# Exploring substitutions in a nanobody against coenzyme PQQ synthesis protein D

The target is coenzyme PQQ synthesis protein D: MDNQKIYLKNPSVVCTELEDGAVLLNLDTKYYYSLNETGLRIWQIMDECRSSLEVAERLANEYEVSVERARESVERLIGELEKEGLIITKKGGD

The starting nanobody, numbered sequentially along its chain, is: QLQLVESGGGLVQAGGSMRLSCAASGSVSSRVAGWHRQAPGKQRELVAAIIGGRTLYDDSVKGRFTISRDNTKNTVYLQMNSLKVEDTAVYYCARHSMSGELGPPYWGQGTQVTVSS

Computed backbone of the complex, before any changes:
């Protein structure tokens, strides 16, 4: 369980909200990625929470699903965001 | 099952015009689409994109290229005017599905555009 990871958004990434989700554009690479409505909500919660577990708990409450199911979605999205360079992760208690 | 059909490429003289098309069969966003290109020995680069109500263009094509869409045909276009030899590349359509929490674009097969001097 990696509830101690700290996630920082890449400052070169711009989020443009749409009716059905959003687009993340990396201004340095010029690659862009879609977020569905759930992905956008997770992206937004990451501004307010410092750990994947806290994000999952918030999401589980808002969507009325188990924390386990929310955690699966959150951890998958965070992994993909890190893989694509859209966020930066650190370990420890910052 | 998403399929993308790109068309419109080929050989053109410098100063000429060409229009590329990218029709999607399947569920794609009506608000997000783009074109990238890859010249020989170069990395793939963004040419133009529609993101919601905004259009974005690489500086090298501003004023010459126009991206547009026809949502009734599920098709995205790239109108290329005042073509230069350095525009020679394989052009790739980029479409998006909003079904995943995070999604990279779905790419077309690539369409060769060759601009002769």
């Amino acid at each position: 369980m990696d509830n101690q990871k700290i996630y920082l958004k890449n400052p070169s990434v711009v989020c443009t909200e749409l009716e059905d989700g959003a687009v993340l554009l990396n201004l340095d690479t010029k690659y862009y990625y879609s977020l569905n409505e759930t992905g956008l909500r997770i992206w937004q919660i990451m501004d307010e929470c410092r750990s994947s577990l806290e994000v999952a708990e918030r999401l589980a409450n808002e969507y009325e699903v188990s924390v386990e199911r929310a955690r699966e979605s959150v951890e998958r999205l965070i992994g993909e965001l890190e893989k694509e360079g859209l966020i930066i992760t650190k370990k420890g208690g910052d | 099952q998403l399929q993308l059909v790109e068309s419109g490429g080929g050989l053109v003289q410098a100063g000429g015009s060409m229009r590329l098309s990218c029709a999607a069969s399947g569920s794609v966003s009506s608000r997000v689409a783009g074109w990238h290109r890859q010249a020989p020995g170069k990395q793939r680069e963004l040419v133009a994109a529609i993101i919601g109500g905004r259009t974005l263009y690489d500086d090298s094509v501003k004023g010459r290229f126009t991206i547009s869409r026809d949502n009734t045909k599920n098709t995205v276009y790239l109108q290329m005017n005042s073509l230069k030899v350095e525009d020679t590349a394989v052009y790739y359509c980029a479409r998006h599905s909003m079904s995943g929490e995070l999604g990279p674009p779905y790419w077309g097969q690539g369409t060769q555009v060759t601009v002769s001097s």

All structures and changes in binding described here are computed predictions, not measurements.

## Variant 1: G100K

Predicted affinity for the G100K variant goes up. In the binder's CDR3 loop, Gly100 hydrogen-bonds through its backbone to target Asn36, and Lys100 does the same. Nearby, binder Met98 loses contact with target Gly21, and binder Ser99 loses its hydrogen bond to target Asn36. The contacts do not explain the gain, though replacing a flexible glycine may steady the loop. This variant becomes the current lead.

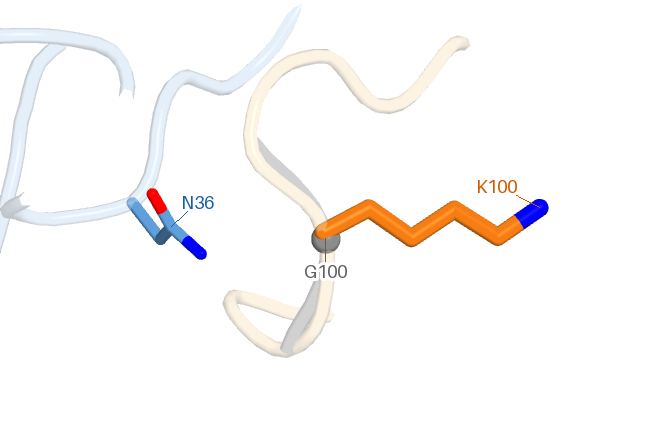
G100K beside target Asn36, with the old residue in gray, the new side chain in orange and the target in blue. Throughout, dashed lines are the polar contacts of just the one model drawn; the discussion ignores those that don't recur across predictions.

## Variant 2: H96K

With H96K, predicted binding weakens sharply. In the current lead, CDR3 residue His96 rests against Tyr32, Tyr33 and Ser34 on a target strand. The lysine variant cannot be placed reliably on the target, so its contacts are unknown. A long, charged side chain may be hard to accommodate against this largely aromatic surface. The lead keeps His96.

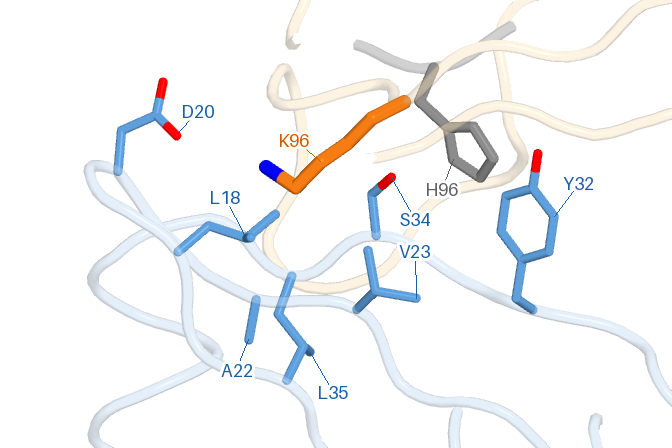
H96K with nearby target residues, including Val23, Tyr32 and Ser34.

## Variant 3: S99I

Modelled binding to the target, given S99I, stays about level. Ser99 in CDR3 only grazes target Asn36, whereas Ile99 forms a backbone hydrogen bond to it, and binder Glu101 also settles against that asparagine. The new bond does not use isoleucine's hydrophobic side chain, which may be why the substitution adds little. It is not carried forward.

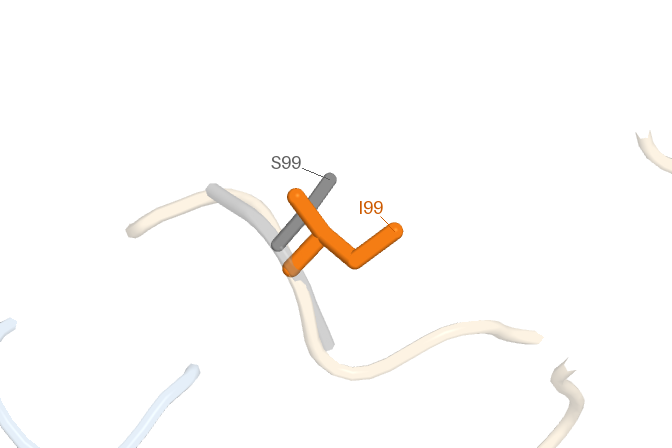
S99I, with no target residue near enough to be drawn.

## Variant 4: E101G

Predicted affinity for the E101G variant goes down. Glu101 in CDR3 lies against Thr38 and Gly39 on one target helix and forms a salt bridge with Arg76 on another. Glycine preserves only the backbone hydrogen bond with target Asn36. Leaving this helical surface uncovered probably accounts for the loss, and the current lead is unchanged.

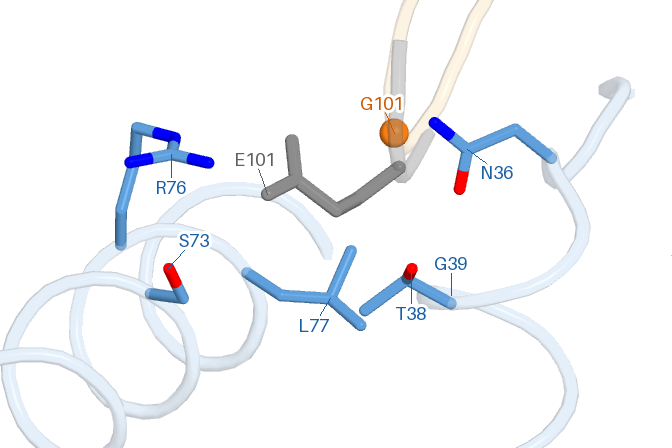
E101G among target residues including Asn36, Thr38, Gly39 and Arg76.

## Variant 5: L102K

With L102K, computed binding weakens greatly. Leu102 in CDR3 occupies a mostly hydrophobic pocket formed by target Tyr33, Leu35, Leu77, Glu80, Leu81 and Leu86. No dependable bound structure emerges for the lysine variant. The likely obstacle is the cost of stripping water from a charged group to bury it among leucines. Leu102 stays.

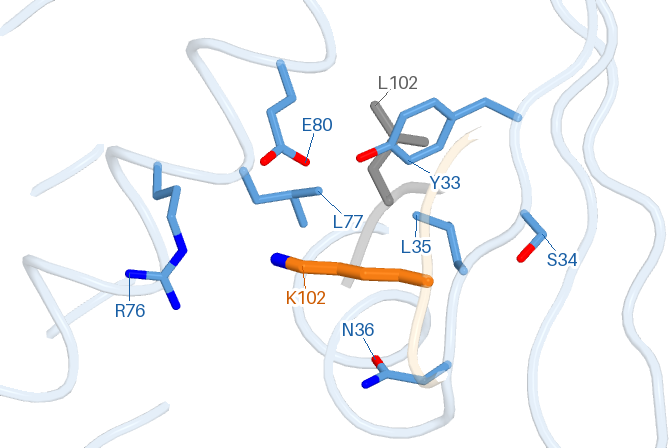
L102K with target residues including Tyr33, Leu35, Leu77 and Glu80.

## Variant 6: L102H

Predicted binding, given L102H, drops steeply. Again the model cannot settle on a bound arrangement, so there are no new contacts to compare with those of binder Leu102. Histidine can be neutral, which suggests that avoiding a charge is not enough: a flat, polar ring also seems a poor match for the target's pocket. The current lead stands.

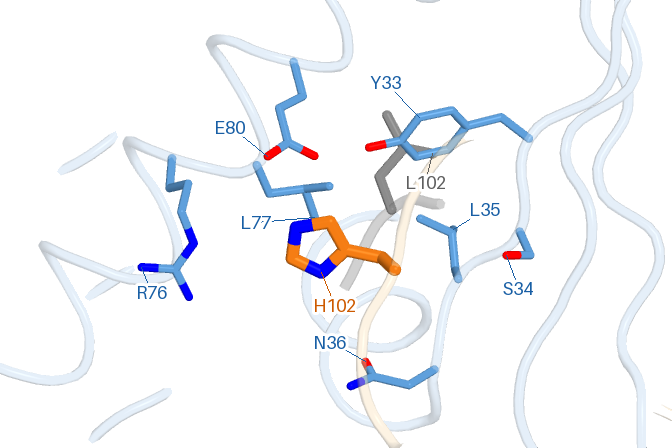
L102H near target Tyr33, Leu35, Leu77 and Glu80.

## Variant 7: S97T/G103S

Predicted affinity for the S97T/G103S variant goes up. Both CDR3 positions hydrogen-bond through their backbones to target Ser34, before and after the change. Binder Ser103 retains the backbone-to-backbone pairing, although an additional bond made by Gly103 is absent in this model.

No new contact explains the gain. Adding a branched threonine and removing a glycine could both restrict the loop's motion, but neither substitution is tested alone, so neither can take the credit. Both enter the current lead.

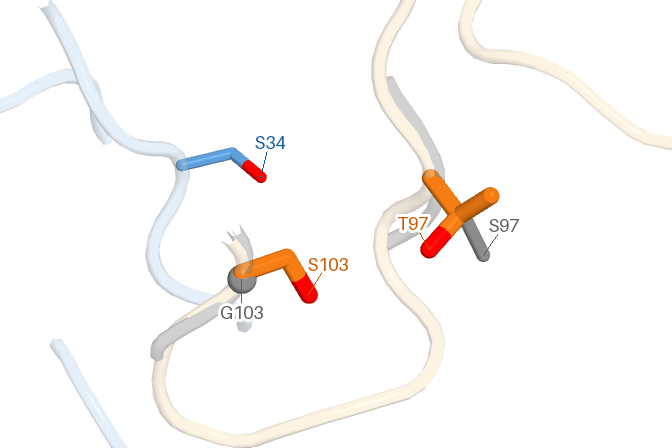
S97T/G103S with target Ser34.

## Variant 8: L56I

With L56I, predicted binding holds roughly steady. Leu56 in CDR2 makes only glancing contact with target Leu25, as does Ile56. Exchanging similar hydrophobic side chains at the edge of the interface plausibly matters little. The current lead retains leucine.

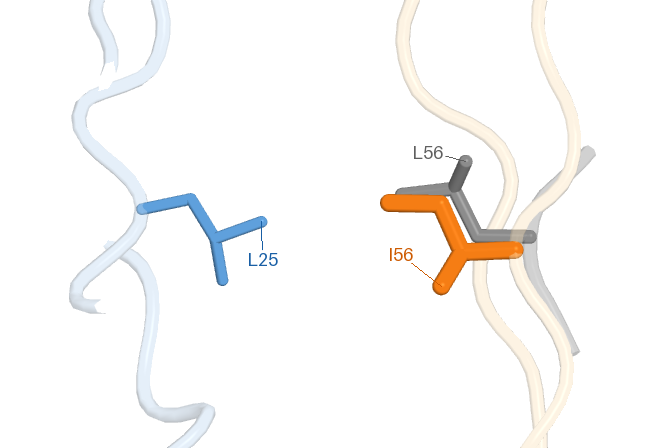
L56I beside target Leu25.

## Variant 9: H96N

Modelled binding of the nanobody, given H96N, rises. Binder Asn96 keeps histidine's contacts with target Tyr32 and Ser34 but gives up Tyr33. The surroundings shift too: binder Arg31 now meets target Leu18, and binder Pro105 meets target Tyr32, while binder His36 and Ala49 lose their contacts with target Tyr31 and Tyr32, respectively.

A smaller, neutral side chain may let CDR3 sit more comfortably against the target strand. This variant becomes the current lead.

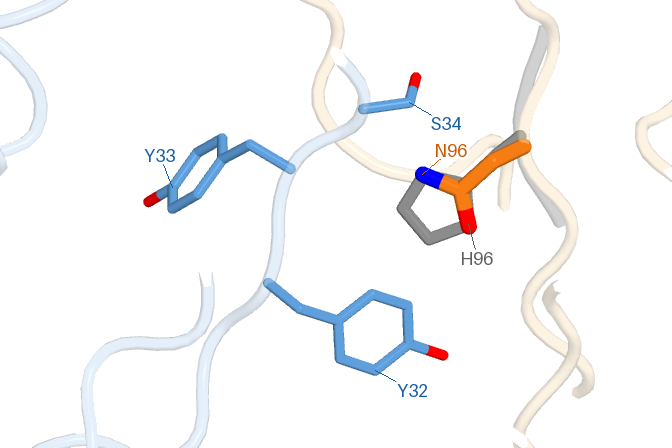
H96N against target Tyr32, Tyr33 and Ser34.

## Variant 10: R54H

Predicted affinity for the R54H variant goes down sharply. Arg54 in CDR2 only brushes target Thr16, yet the histidine variant yields no trustworthy complex. So light a contact does not explain so large a loss. The current lead keeps Arg54.

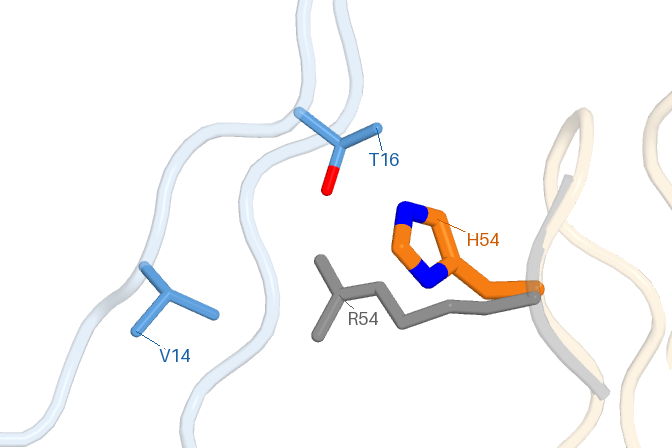
R54H superimposed on the current lead's pose, near target Val14 and Thr16.

## Variant 11: M98Y

With M98Y, computed binding is essentially unchanged. Met98 in CDR3 lies against target Asp20 and Ser34, and Tyr98 keeps those contacts while also reaching target Asn36. The site appears to have room for an aromatic ring without rewarding it. Methionine remains in the current lead.

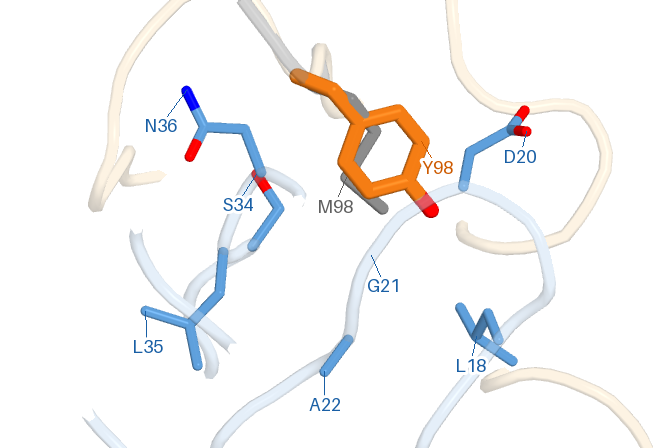
M98Y among target residues including Asp20, Ser34 and Asn36.

## Variant 12: R31G

Predicted binding to the target, given R31G, rises. Arg31 in CDR1 forms a salt bridge with target Glu19 in the starting design, but in the current lead it simply leans on target Leu18. Gly31 hardly reaches that leucine. Elsewhere, binder Met98 gains contact with target Asn36, and binder Asn96 loses contact with target Tyr32.

Removing a bulky, charged group that has lost its partner may help, or glycine may let CDR1 adjust its shape. The substitution joins the current lead.

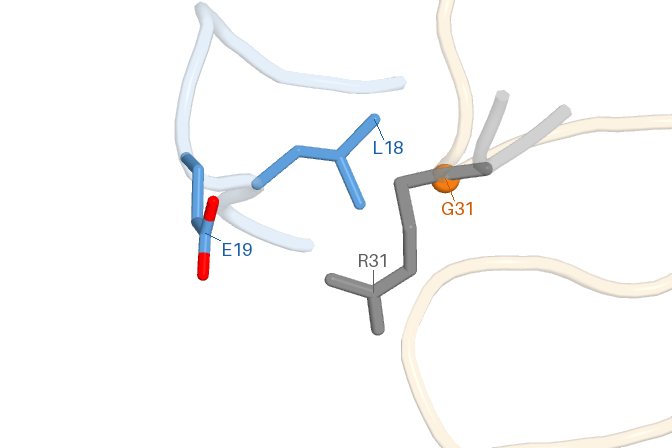
R31G beside target Leu18 and Glu19.

## Variant 13: E101G

Predicted affinity goes down when E101G is made in the updated lead. As before, binder Gly101 keeps the backbone hydrogen bond with target Asn36 but loses glutamate's contacts with target Thr38 and Gly39 and its salt bridge with Arg76. The intervening substitutions do not appear to make this side chain dispensable, and Glu101 stays.

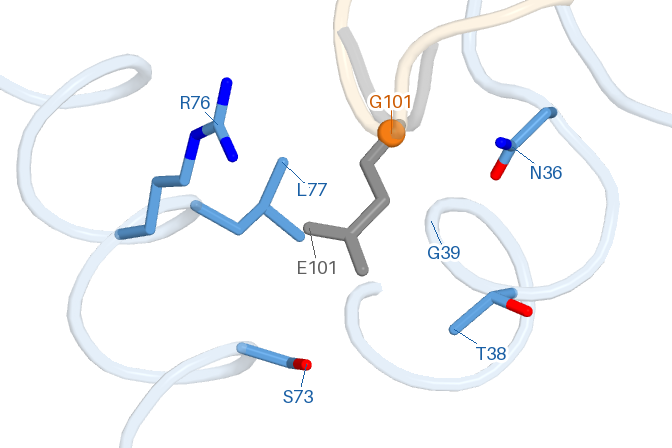
E101G in the updated lead, near target Asn36, Thr38, Gly39 and Arg76.

## Variant 14: I51N

With I51N, modelled binding weakens severely. Ile51 in CDR2 nestles against Thr16 and Val23 on the target's strands, whereas Asn51 merely skims target Thr16 and Leu18. A polar amide probably cannot replace the hydrophobic fit of isoleucine on this patch. The current lead is unchanged.

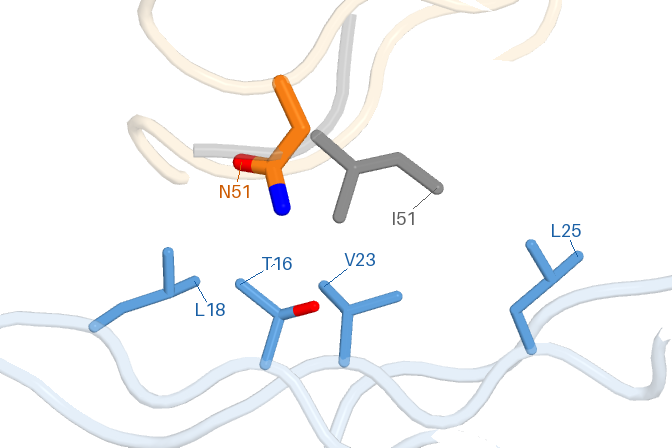
I51N with target Thr16, Leu18, Val23 and Leu25.

## Variant 15: E101F

Computed binding, given E101F, stays about level. Binder Phe101 keeps the backbone bond with target Asn36 and the contact with Thr38. It gives up target Gly39 and the Arg76 salt bridge, and instead lies against target Ile42, Ser73 and Leu77.

New hydrophobic contact seems to offset the lost charge pair. Together with E101G, this suggests that the position needs a side chain that engages the target's helices, by either kind of chemistry. The current lead keeps glutamate.

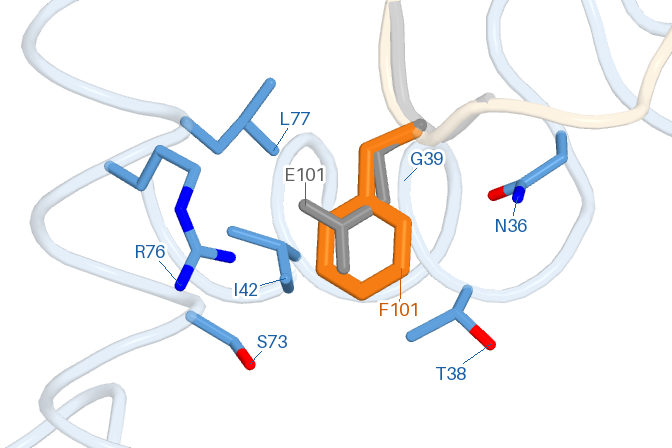
E101F among target residues including Thr38, Ile42, Ser73, Arg76 and Leu77.

## Variant 16: N96H

Predicted affinity for the N96H variant goes down. Binder Asn96 contacts target Ser34, and the restored histidine also reaches target Tyr32. That tyrosine regains binder Ala49 but loses binder Pro105, reversing part of the shift seen with H96N. How the loop sits may therefore matter more than how much of the target this residue touches. Asn96 is retained.

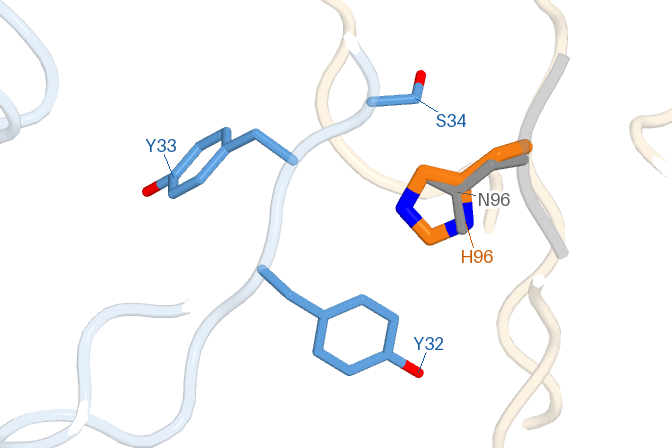
N96H against target Tyr32, Tyr33 and Ser34.

## Variant 17: L102K

With L102K in the updated lead, predicted binding again weakens greatly. This time there is a modelled complex to inspect. Like leucine, binder Lys102 contacts target Tyr33, Leu35 and Glu80, but it exchanges target Leu81 and Leu86 for Leu77. No salt bridge to target Glu80 appears, which fits the idea of an uncompensated charge in a hydrophobic pocket. The current lead keeps Leu102.

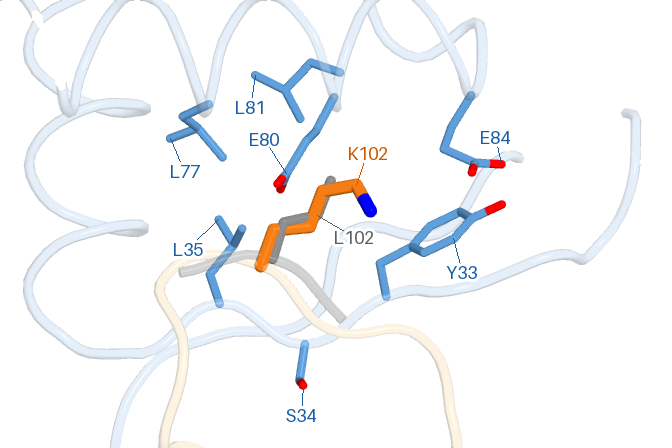
L102K among target residues including Tyr33, Leu35, Leu77, Glu80 and Leu81.

## Variant 18: A94Y

Modelled binding, given A94Y, drops steeply. Ala94, at the base of CDR3, scarcely reaches target Tyr32, while Tyr94 presses against it. Binder His36, Ala49 and Pro105 gain contacts with target Tyr31, Tyr32 and Tyr33, respectively, and binder Met98 loses target Asn36.

These mostly added contacts do not explain the loss. The large ring may crowd the base of the loop or strain the nanobody's fold. The substitution is not kept.

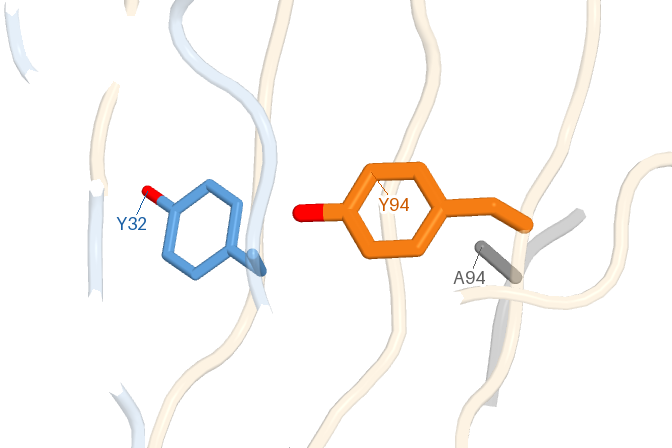
A94Y beside target Tyr32.

## The final design

The best design is variant 12, which carries R31G/H96N/S97T/G100K/G103S. Its predicted binding is far better than that of the starting nanobody, and its interface is modelled with confidence.

Its sequence is: QLQLVESGGGLVQAGGSMRLSCAASGSVSSGVAGWHRQAPGKQRELVAAIIGGRTLYDDSVKGRFTISRDNTKNTVYLQMNSLKVEDTAVYYCARNTMSKELSPPYWGQGTQVTVSS

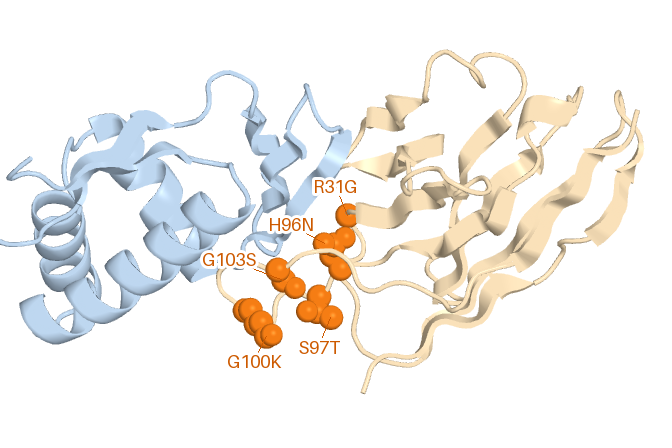
The final complex, with the target in pale blue, the binder in pale orange and the side chains that differ from the start as orange spheres.

## What this target wants from a binder

The predictions favor a CDR3 whose backbone hydrogen-bonds to target Ser34 and Asn36, through binder positions 97, 100, 101 and 103, and which places Leu102 in the hydrophobic pocket around target Tyr33, Leu35 and Leu81. Binder position 101 does best with a substantial side chain against the target's helices, either glutamate or phenylalanine. In CDR2, hydrophobic Ile51 is favored against target Thr16 and Val23.

Elsewhere in the binder, the predictions prefer compact, neutral asparagine at 96, glycine over arginine at 31, lysine over glycine at 100, and Thr97 with Ser103 as a pair. The substitutions tried at 56, 98 and 99 make little difference.

They disfavor lysine or histidine at 102, lysine at 96, asparagine at 51, glycine at 101 and bulky tyrosine at 94. Histidine at 54 is also predicted to be very costly, even though the arginine it replaces has little contact with the target.